# A nanobody on the helical face of a HicB-like antitoxin

The surface this nanobody covered, on a bacterial HicB-like antitoxin, was a largely hydrophobic helical face bordered by acidic side chains and loops. All structures were modeled, and computation alone decided whether a change strengthened, weakened or maintained binding.

Target sequence: MKFSMGQRQETIYSYTVLFEPAEEGGYVVHVPSLPGCVTQGETFEEARAMAEDVIQLYIETLKDSGDDVPVERENIIVSRVATKIFA

Starting nanobody, numbered sequentially like the target: EVQLVESGGGLVQAGGSLRLSCAASGRTTTRGAGGWFRQAPGKERTFVARIKKESGDTYYADSVKGRFTISRDNAKNTVYLQMNSLKPEDTAIYYCAAVFKKDDPYFSLYWGQGTQVTVSS

Folding the sequences together gives this model.
Amino acid sequence: MKFSMGQRQETIYSYTVLFEPAEEGGYVVHVPSLPGCVTQGETFEEARAMAEDVIQLYIETLKDSGDDVPVERENIIVSRVATKIFA
Amino acid sequence: EVQLVESGGGLVQAGGSLRLSCAASGRTTTRGAGGWFRQAPGKERTFVARIKKESGDTYYADSVKGRFTISRDNAKNTVYLQMNSLKPEDTAIYYCAAVFKKDDPYFSLYWGQGTQVTVSS
């Protein structure tokens, strides 16, 4: 839901974020719906805070370029799939 | 490849001013937004300011509003951060970040190497 105070509308964008543990500690942040939107943090808290800020920068760049802003579909599914490889 | 290079950091007394620059070089296919982030000793990297390159709209963290001003020079492909009324709490490594369109149709987030700002009391 968007709320307007009569001056300017705020649009809320929501994206699934994946936090991948880094070999040296901390997390690498991936945003599946925003290709190339990758960052990291030394702690989970840093990585989470950084994700919001870099997504904002990414979205603003797309808007400034006149490009469409990807909308993450509500039915995104994250799962694991195993397979066997024969020698 | 796009490269971001920060400059203008240094040592300054409380109450003083510094101007940081972030120059983008290499091949770009879009005019993206630019932003500044900072990481104080022992702290997380946090947002400072960003500017939309087309409209010039600016956004600031509450801790720097009224003291810092972000601006740009499109001819030089450079984003600036004017820092006034500096406090010891502003001591940090300052990083610029920007999103550019790569050689293909995709955008990527790029970071500079950072520049040290030290504010003595």
């Amino acid at each position: 839901m968007k709320f307007s105070m009569g001056q300017r509308q705020e649009t809320i964008y929501s994206y699934t974020v994946l936090f991948e543990p880094a070999e040296e500690g901390g997390y690498v942040v991936h945003v599946p719906s925003l290709p190339g939107c990758v960052t990291q943090g030394e702690t989970f808290e840093e990585a989470r805070a950084m994700a919001e800020d870099v997504i904002q920068l990414y979205i603003e760049t797309l808007k400034d370029s006149g490009d469409d802003v990807p909308v993450e579909r509500e039915n995104i599914i994250v799962s694991r799939v195993a397979t066997k490889i024969f020698a | 490849e796009v490269q971001l290079v920060e400059s203008g950091g240094g040592l300054v007394q409380a109450g003083g001013s510094l101007r940081l620059s972030c120059a983008a070089s290499g091949r770009t296919t879009t005019r993206g937004a630019g932003g500044w982030f900072r990481q104080a000793p022992g702290k997380e990297r946090t947002f400072v300011a960003r500017i939309k390159k087309e409209s010039g709209d600016t956004y600031y963290a509450d801790s720097v509003k009224g003291r810092f001003t972000i601006s740009r020079d499109n001819a030089k492909n450079t984003v600036y951060l004017q820092m006034n009324s500096l406090k010891p709490e502003d001591t940090a490594i300052y990083y610029c970040a920007a999103v550019f369109k790569k050689d293909d149709p995709y955008f990527s987030l790029y970071w500079g190497q950072g520049t040290q700002v030290t504010v003595s009391s």

The binder's CDR3 lay over target L57, Y58 and T61, its CDR2 faced E60 and D64, and its framework covered M50. Each design applied a few swaps to the incumbent, the best design so far, and was compared with it.

## The helix and its acidic edge

T30->S with F107->Y was predicted to reduce affinity sharply. Binder T30 had only grazed target S65, whereas F107 packed against Y58, T61, L62, S65 and D67. Burying a hydroxyl there might have been costly, but without a reliable pose neither swap could be singled out.

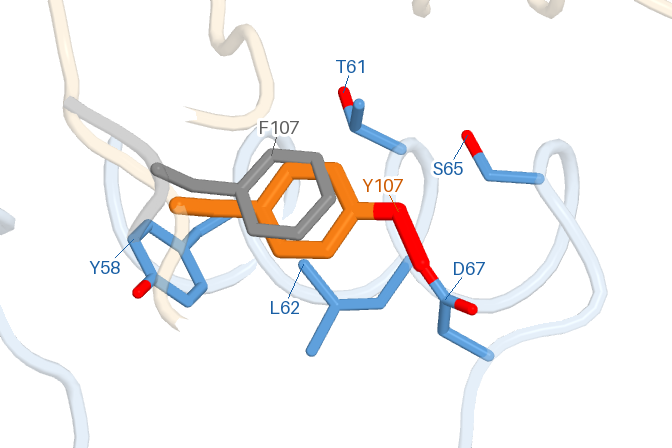
F107->Y beside target Y58, T61 and L62, with the old side chain gray, the new one orange and target residues blue. In every panel, a dashed line is a polar contact in that particular model; some don't hold up in repeat predictions, and the text doesn't count them.

For K53->S with S108->P, the predicted verdict was an impaired binder. Binder K53 had hydrogen-bonded to target D64 through its backbone, and S108 brushed G36. Serine could keep that bond in principle, while proline may have constrained CDR3, but the placement was too uncertain to tell.

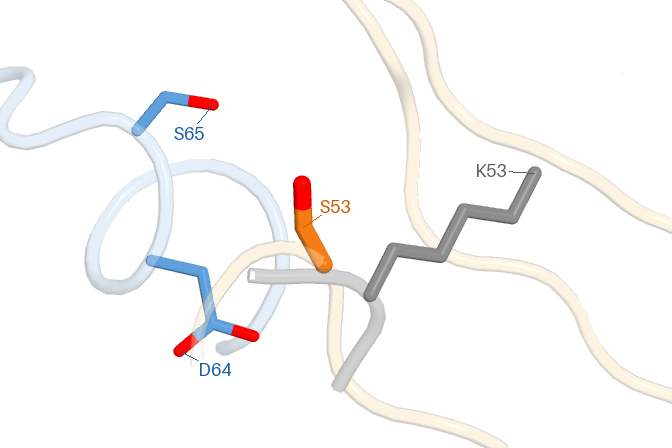
K53->S near target D64 and S65.

Introducing A33->W and E54->S severely compromised the computed affinity, leaving no dependable pose. The backbone of binder A33 had bonded to target T61, and E54 rested on D64. So close to the helix, tryptophan may have lacked room.

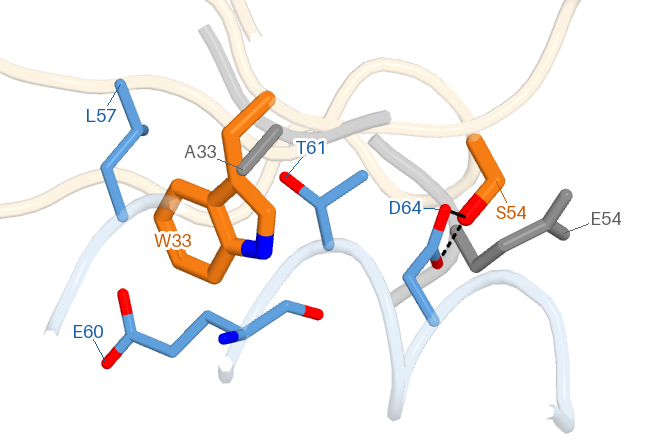
A33->W and E54->S near target L57, T61 and D64.

When G34->R, E54->D and A98->K were modeled, the complex was greatly destabilized and its geometry uncertain. Binder G34 and A98 had skimmed target L57, an unlikely partner for long, charged side chains. Aspartate shortened the side chain that had met target D64.

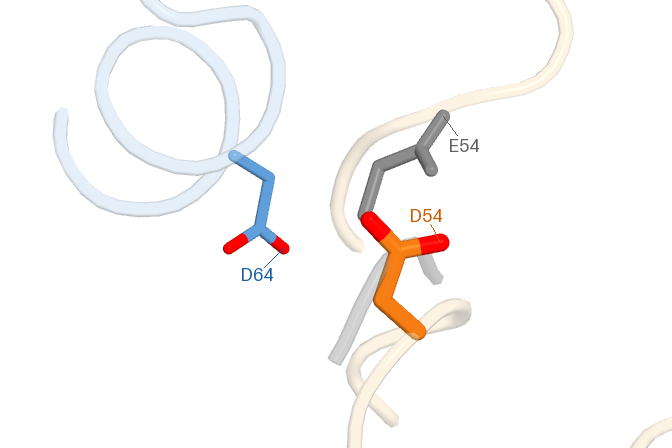
E54->D beside target D64.

For A33->I, V99->L and F107->M, the predicted binding verdict was strongly unfavorable. Binder V99 had covered target L57, Y58 and T61, between the contacts of A33 and F107. All the replacements were hydrophobic, yet no convincing pose emerged, suggesting that shape also mattered.

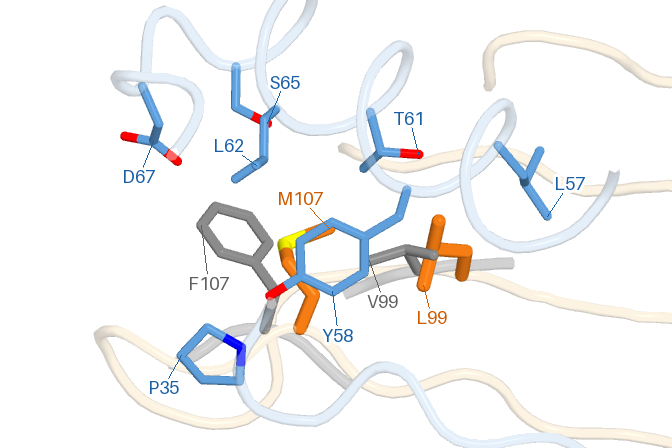
F107->M and V99->L against target L57, Y58, T61 and L62.

R50->Y with F107->L was predicted to weaken binding greatly. Binder R50 had formed a salt bridge with target E60 and a hydrogen bond with Q56. Tyrosine could not supply that charge, and leucine removed the ring beside target Y58. With the pose unresolved, either loss might have mattered.

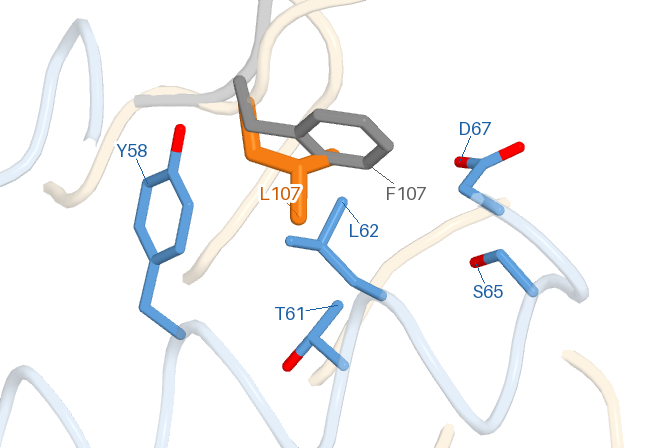
F107->L beside target Y58, T61 and L62.

V99->I with S108->F was judged a much poorer binder in the model. The swaps added bulk over target L57, Y58 and T61 and at the glancing contact with G36. Crowding was plausible, though no trustworthy structure showed it.

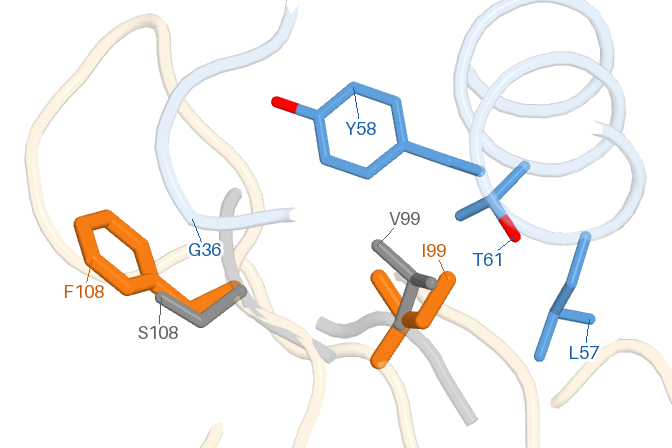
V99->I and S108->F near target G36, L57, Y58 and T61.

## Small residues and the neighboring loops

With G32->S, G35->Y and A98->V introduced, predicted affinity was badly compromised. Binder G32 had lightly touched target T61, and G35 and A98 had done the same at L57. No firm pose remained, perhaps because these small residues had let the helix approach closely.

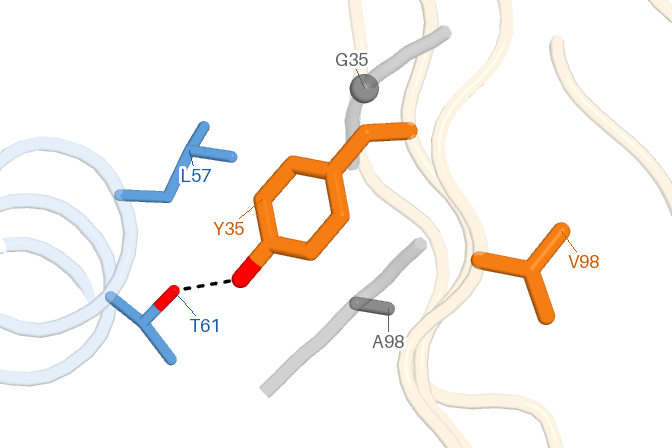
G35->Y and A98->V near target L57 and T61.

Modeling E54->K, A97->W and L109->F strongly destabilized the complex, which found no clear arrangement. Binder L109 had packed on target V54 and made a backbone bond to G36, while A97 grazed L57. Two new rings may have overfilled this region, outweighing any attraction between lysine and target D64.

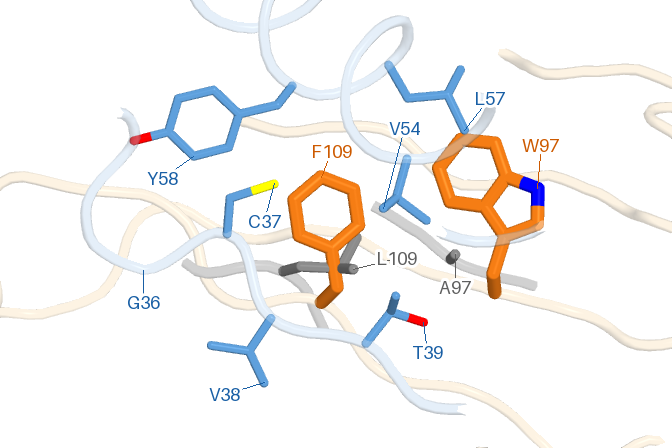
L109->F and A97->W near target G36, V54 and L57.

The computed verdict on G34->S, Y59->W and F107->G was unfavorable. Binder G34 had scarcely met target L57, and Y59 had no lasting contact. Glycine erased the side chain covering target Y58, T61 and L62, a plausible cause that the uncertain pose could not confirm.

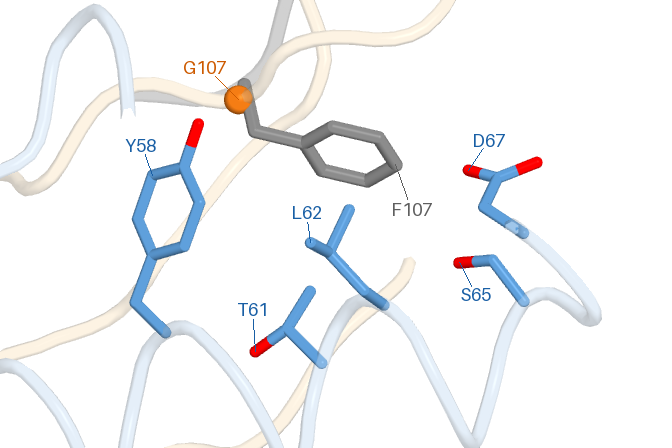
F107->G beside target Y58, T61 and L62.

K53->F, E54->N and V99->L were together predicted to lower affinity. Binder K53 and E54 had both met target D64, and V99 the middle of the helix. Removing two charges may have disturbed CDR2, but no reliable new contacts were available to explain the decline.

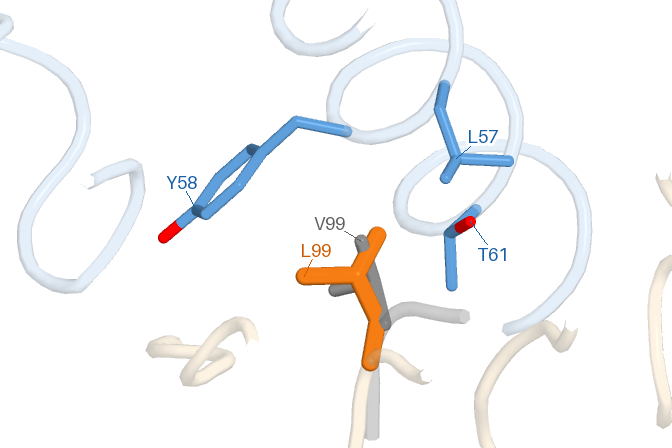
V99->L against target L57, Y58 and T61.

The V99->T, F107->P and S108->H variant was classed as a weaker binder by prediction and had no settled pose. Threonine brought a hydroxyl to the nonpolar contact with target L57 and Y58, proline replaced the neighboring ring, and histidine added bulk near G36. Any of these could have loosened CDR3.

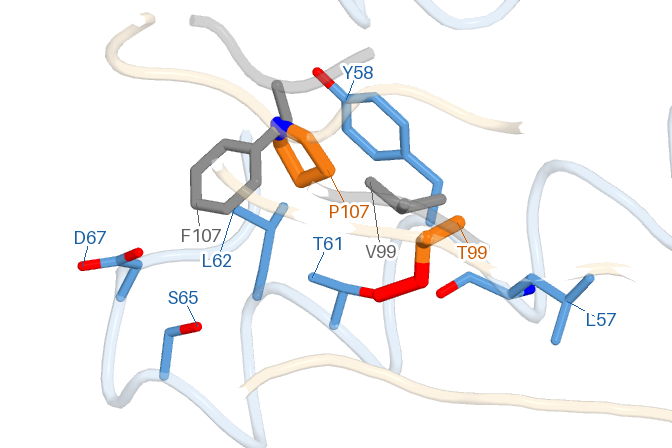
F107->P and V99->T near target L57, Y58, T61 and L62.

Introducing T30->F, G34->M and V99->L cut the expected affinity steeply. Binder T30 and G34 had made only marginal contact with target S65 and L57. Enlarging them alongside position 99 may have obstructed the fit, although the model could not place the binder securely.

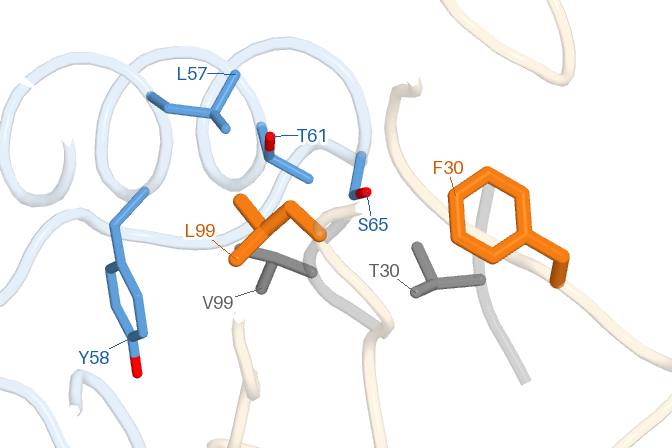
V99->L and T30->F near target L57, Y58, T61 and S65.

When E54->N, V99->L and F107->Y were modeled, the complex was destabilized. The original residues had spanned the target from L57 to D67, and no credible pose replaced those contacts. Tyrosine at 107 had now appeared in two weaker designs, though never alone.

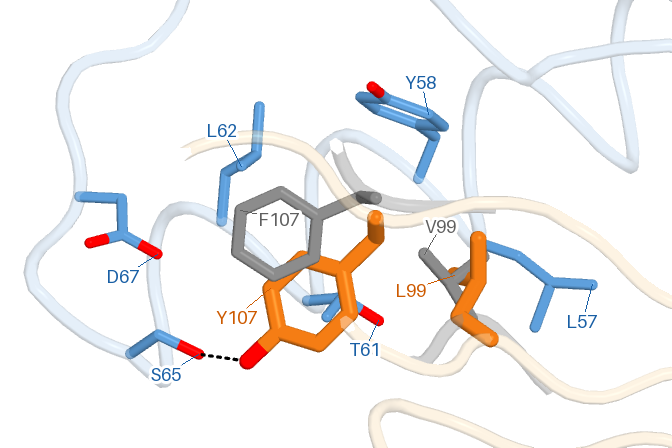
F107->Y and V99->L against target L57, Y58, T61 and L62.

## The end of the helix and the loop beyond

For R31->I, A33->G and E54->N, the modeled verdict was highly unfavorable. These binder positions had met target S65, T61 and D64, respectively. Glycine may have slackened the backbone that bonded to T61, but the pose was too doubtful to establish this.

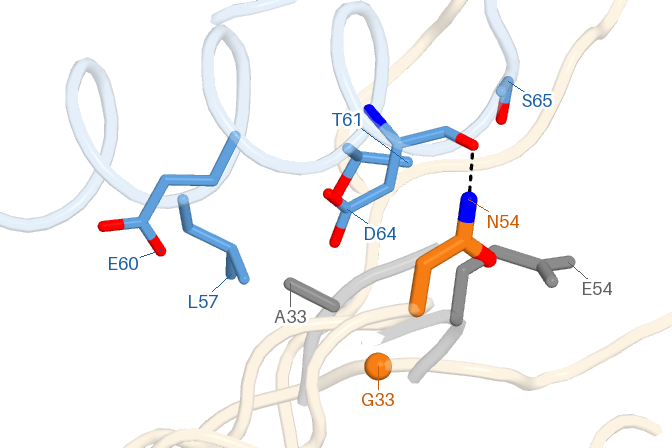
E54->N and A33->G near target T61 and D64.

K52->L, V99->L and K101->R were predicted to enhance affinity greatly. Binder L52 packed on target D64 as well as E60, L99 still covered L57, Y58 and T61, and R101 kept the salt bridge to D67. Binder S55 gained hydrogen bonds to D64, and A33 packed on T61. In exchange, binder R50 lost its bond to Q56, K53 its bond to D64, and F107 its packing on D67.

Closer packing at the helix end may have helped, though no swap was isolated. V99->L had also featured in weaker designs, so its value could not be read apart from its companions. All three swaps entered the new incumbent.

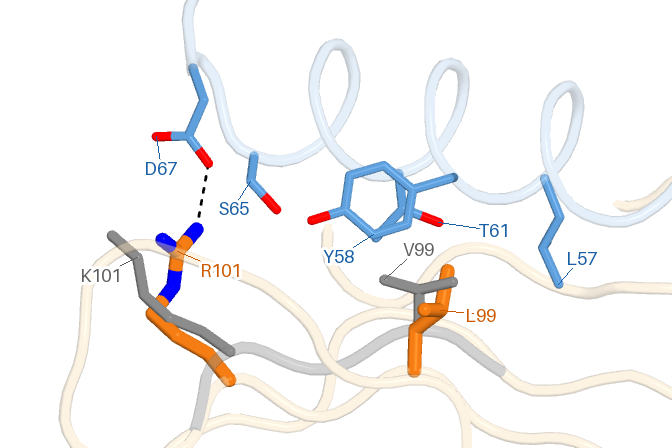
V99->L and K101->R near target L57, Y58, T61 and D67.

E54->N with F107->W was rated an equivalent binder by prediction. Binder N54 kept its contacts with target D64 and added a hydrogen bond to its backbone. W107 retained the backbone bond to target Y58 and the packing on Y58, T61 and L62, trading contact with S65 for a hydrogen bond to D67. Binder A33 and K53 regained backbone bonds to T61 and D64. The extra bonds brought no net gain, possibly because they replaced bonds to water, and the incumbent stayed.

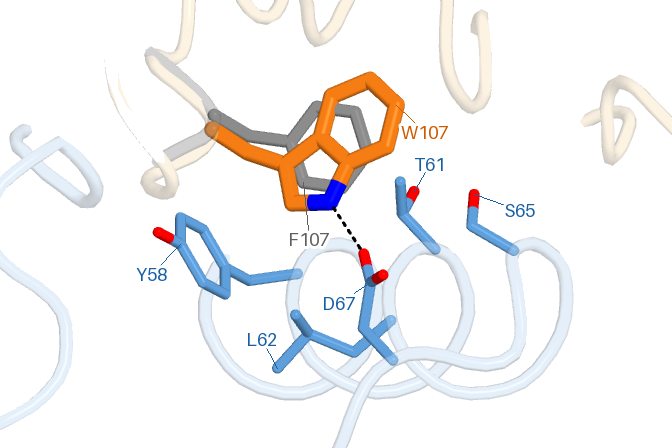
F107->W beside target Y58, T61, L62 and D67.

Introducing R31->I and S108->N improved the predicted affinity. Position 31 made no persistent target contact before or after, and N108, like serine, only brushed target G36, so direct contacts did not explain the gain. Elsewhere, binder P105 now packed on target D67, while W111 packed on T39 and bonded to the V38 backbone, suggesting a subtle reseating. Both swaps were carried forward.

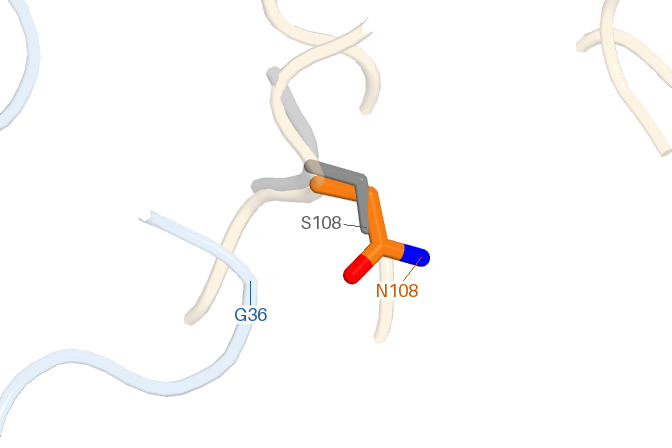
S108->N near target G36.

When Y106->K and F107->L were modeled, the complex was markedly destabilized. Binder K106 still packed on target P35, and L107 still met Y58, T61 and L62, but the P105 contact with D67 and the W111 bond to V38 disappeared. Aromatic rings probably filled these sites better, even though the replacements touched the same residues. The incumbent was retained.

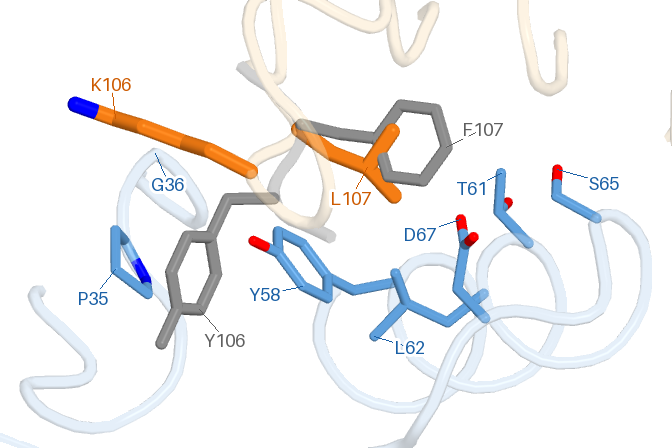
F107->L and Y106->K near target P35, Y58, T61 and L62.

## The interface as a whole

The best design carried R31->I, K52->L, V99->L, K101->R and S108->N. It was predicted to bind far better than the starting nanobody, with a confidently modeled interface.

Final sequence: EVQLVESGGGLVQAGGSLRLSCAASGRTTTIGAGGWFRQAPGKERTFVARILKESGDTYYADSVKGRFTISRDNAKNTVYLQMNSLKPEDTAIYYCAALFRKDDPYFNLYWGQGTQVTVSS

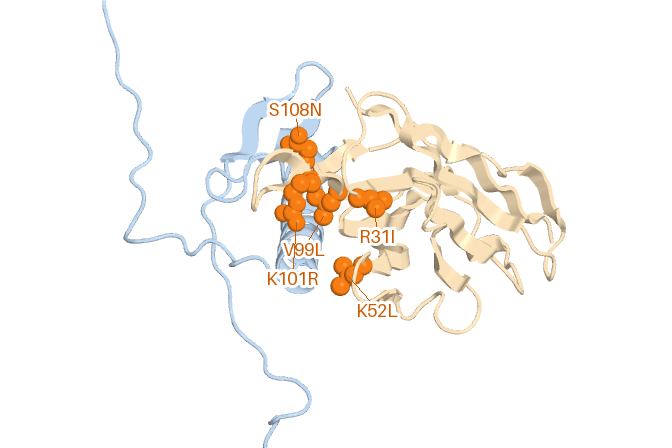
The final complex, with the target pale blue, the binder pale orange and side chains that differ from the start as orange spheres.

The predictions favored hydrophobic cover along the helix: binder L99 over target L57, Y58 and T61, phenylalanine or tryptophan at 107 over Y58, T61 and L62, and F37, L109 and W111 over M50 and V54. At the adjoining loop, binder Y106 lay on target P35, and the L109 backbone bonded to G36. Along the acidic edge, the favored arrangement paired binder R50 with target E60 and R101 with D67, while L52 packed against D64 and S55 hydrogen-bonded to it.

The predictions argued against giving up the rings at binder 106 and 107, placing tyrosine at 107, removing the charge at 50, or enlarging the small residues at 32 to 35, 97 and 98. Because swaps always came in groups, these preferences applied most securely to the combinations tried.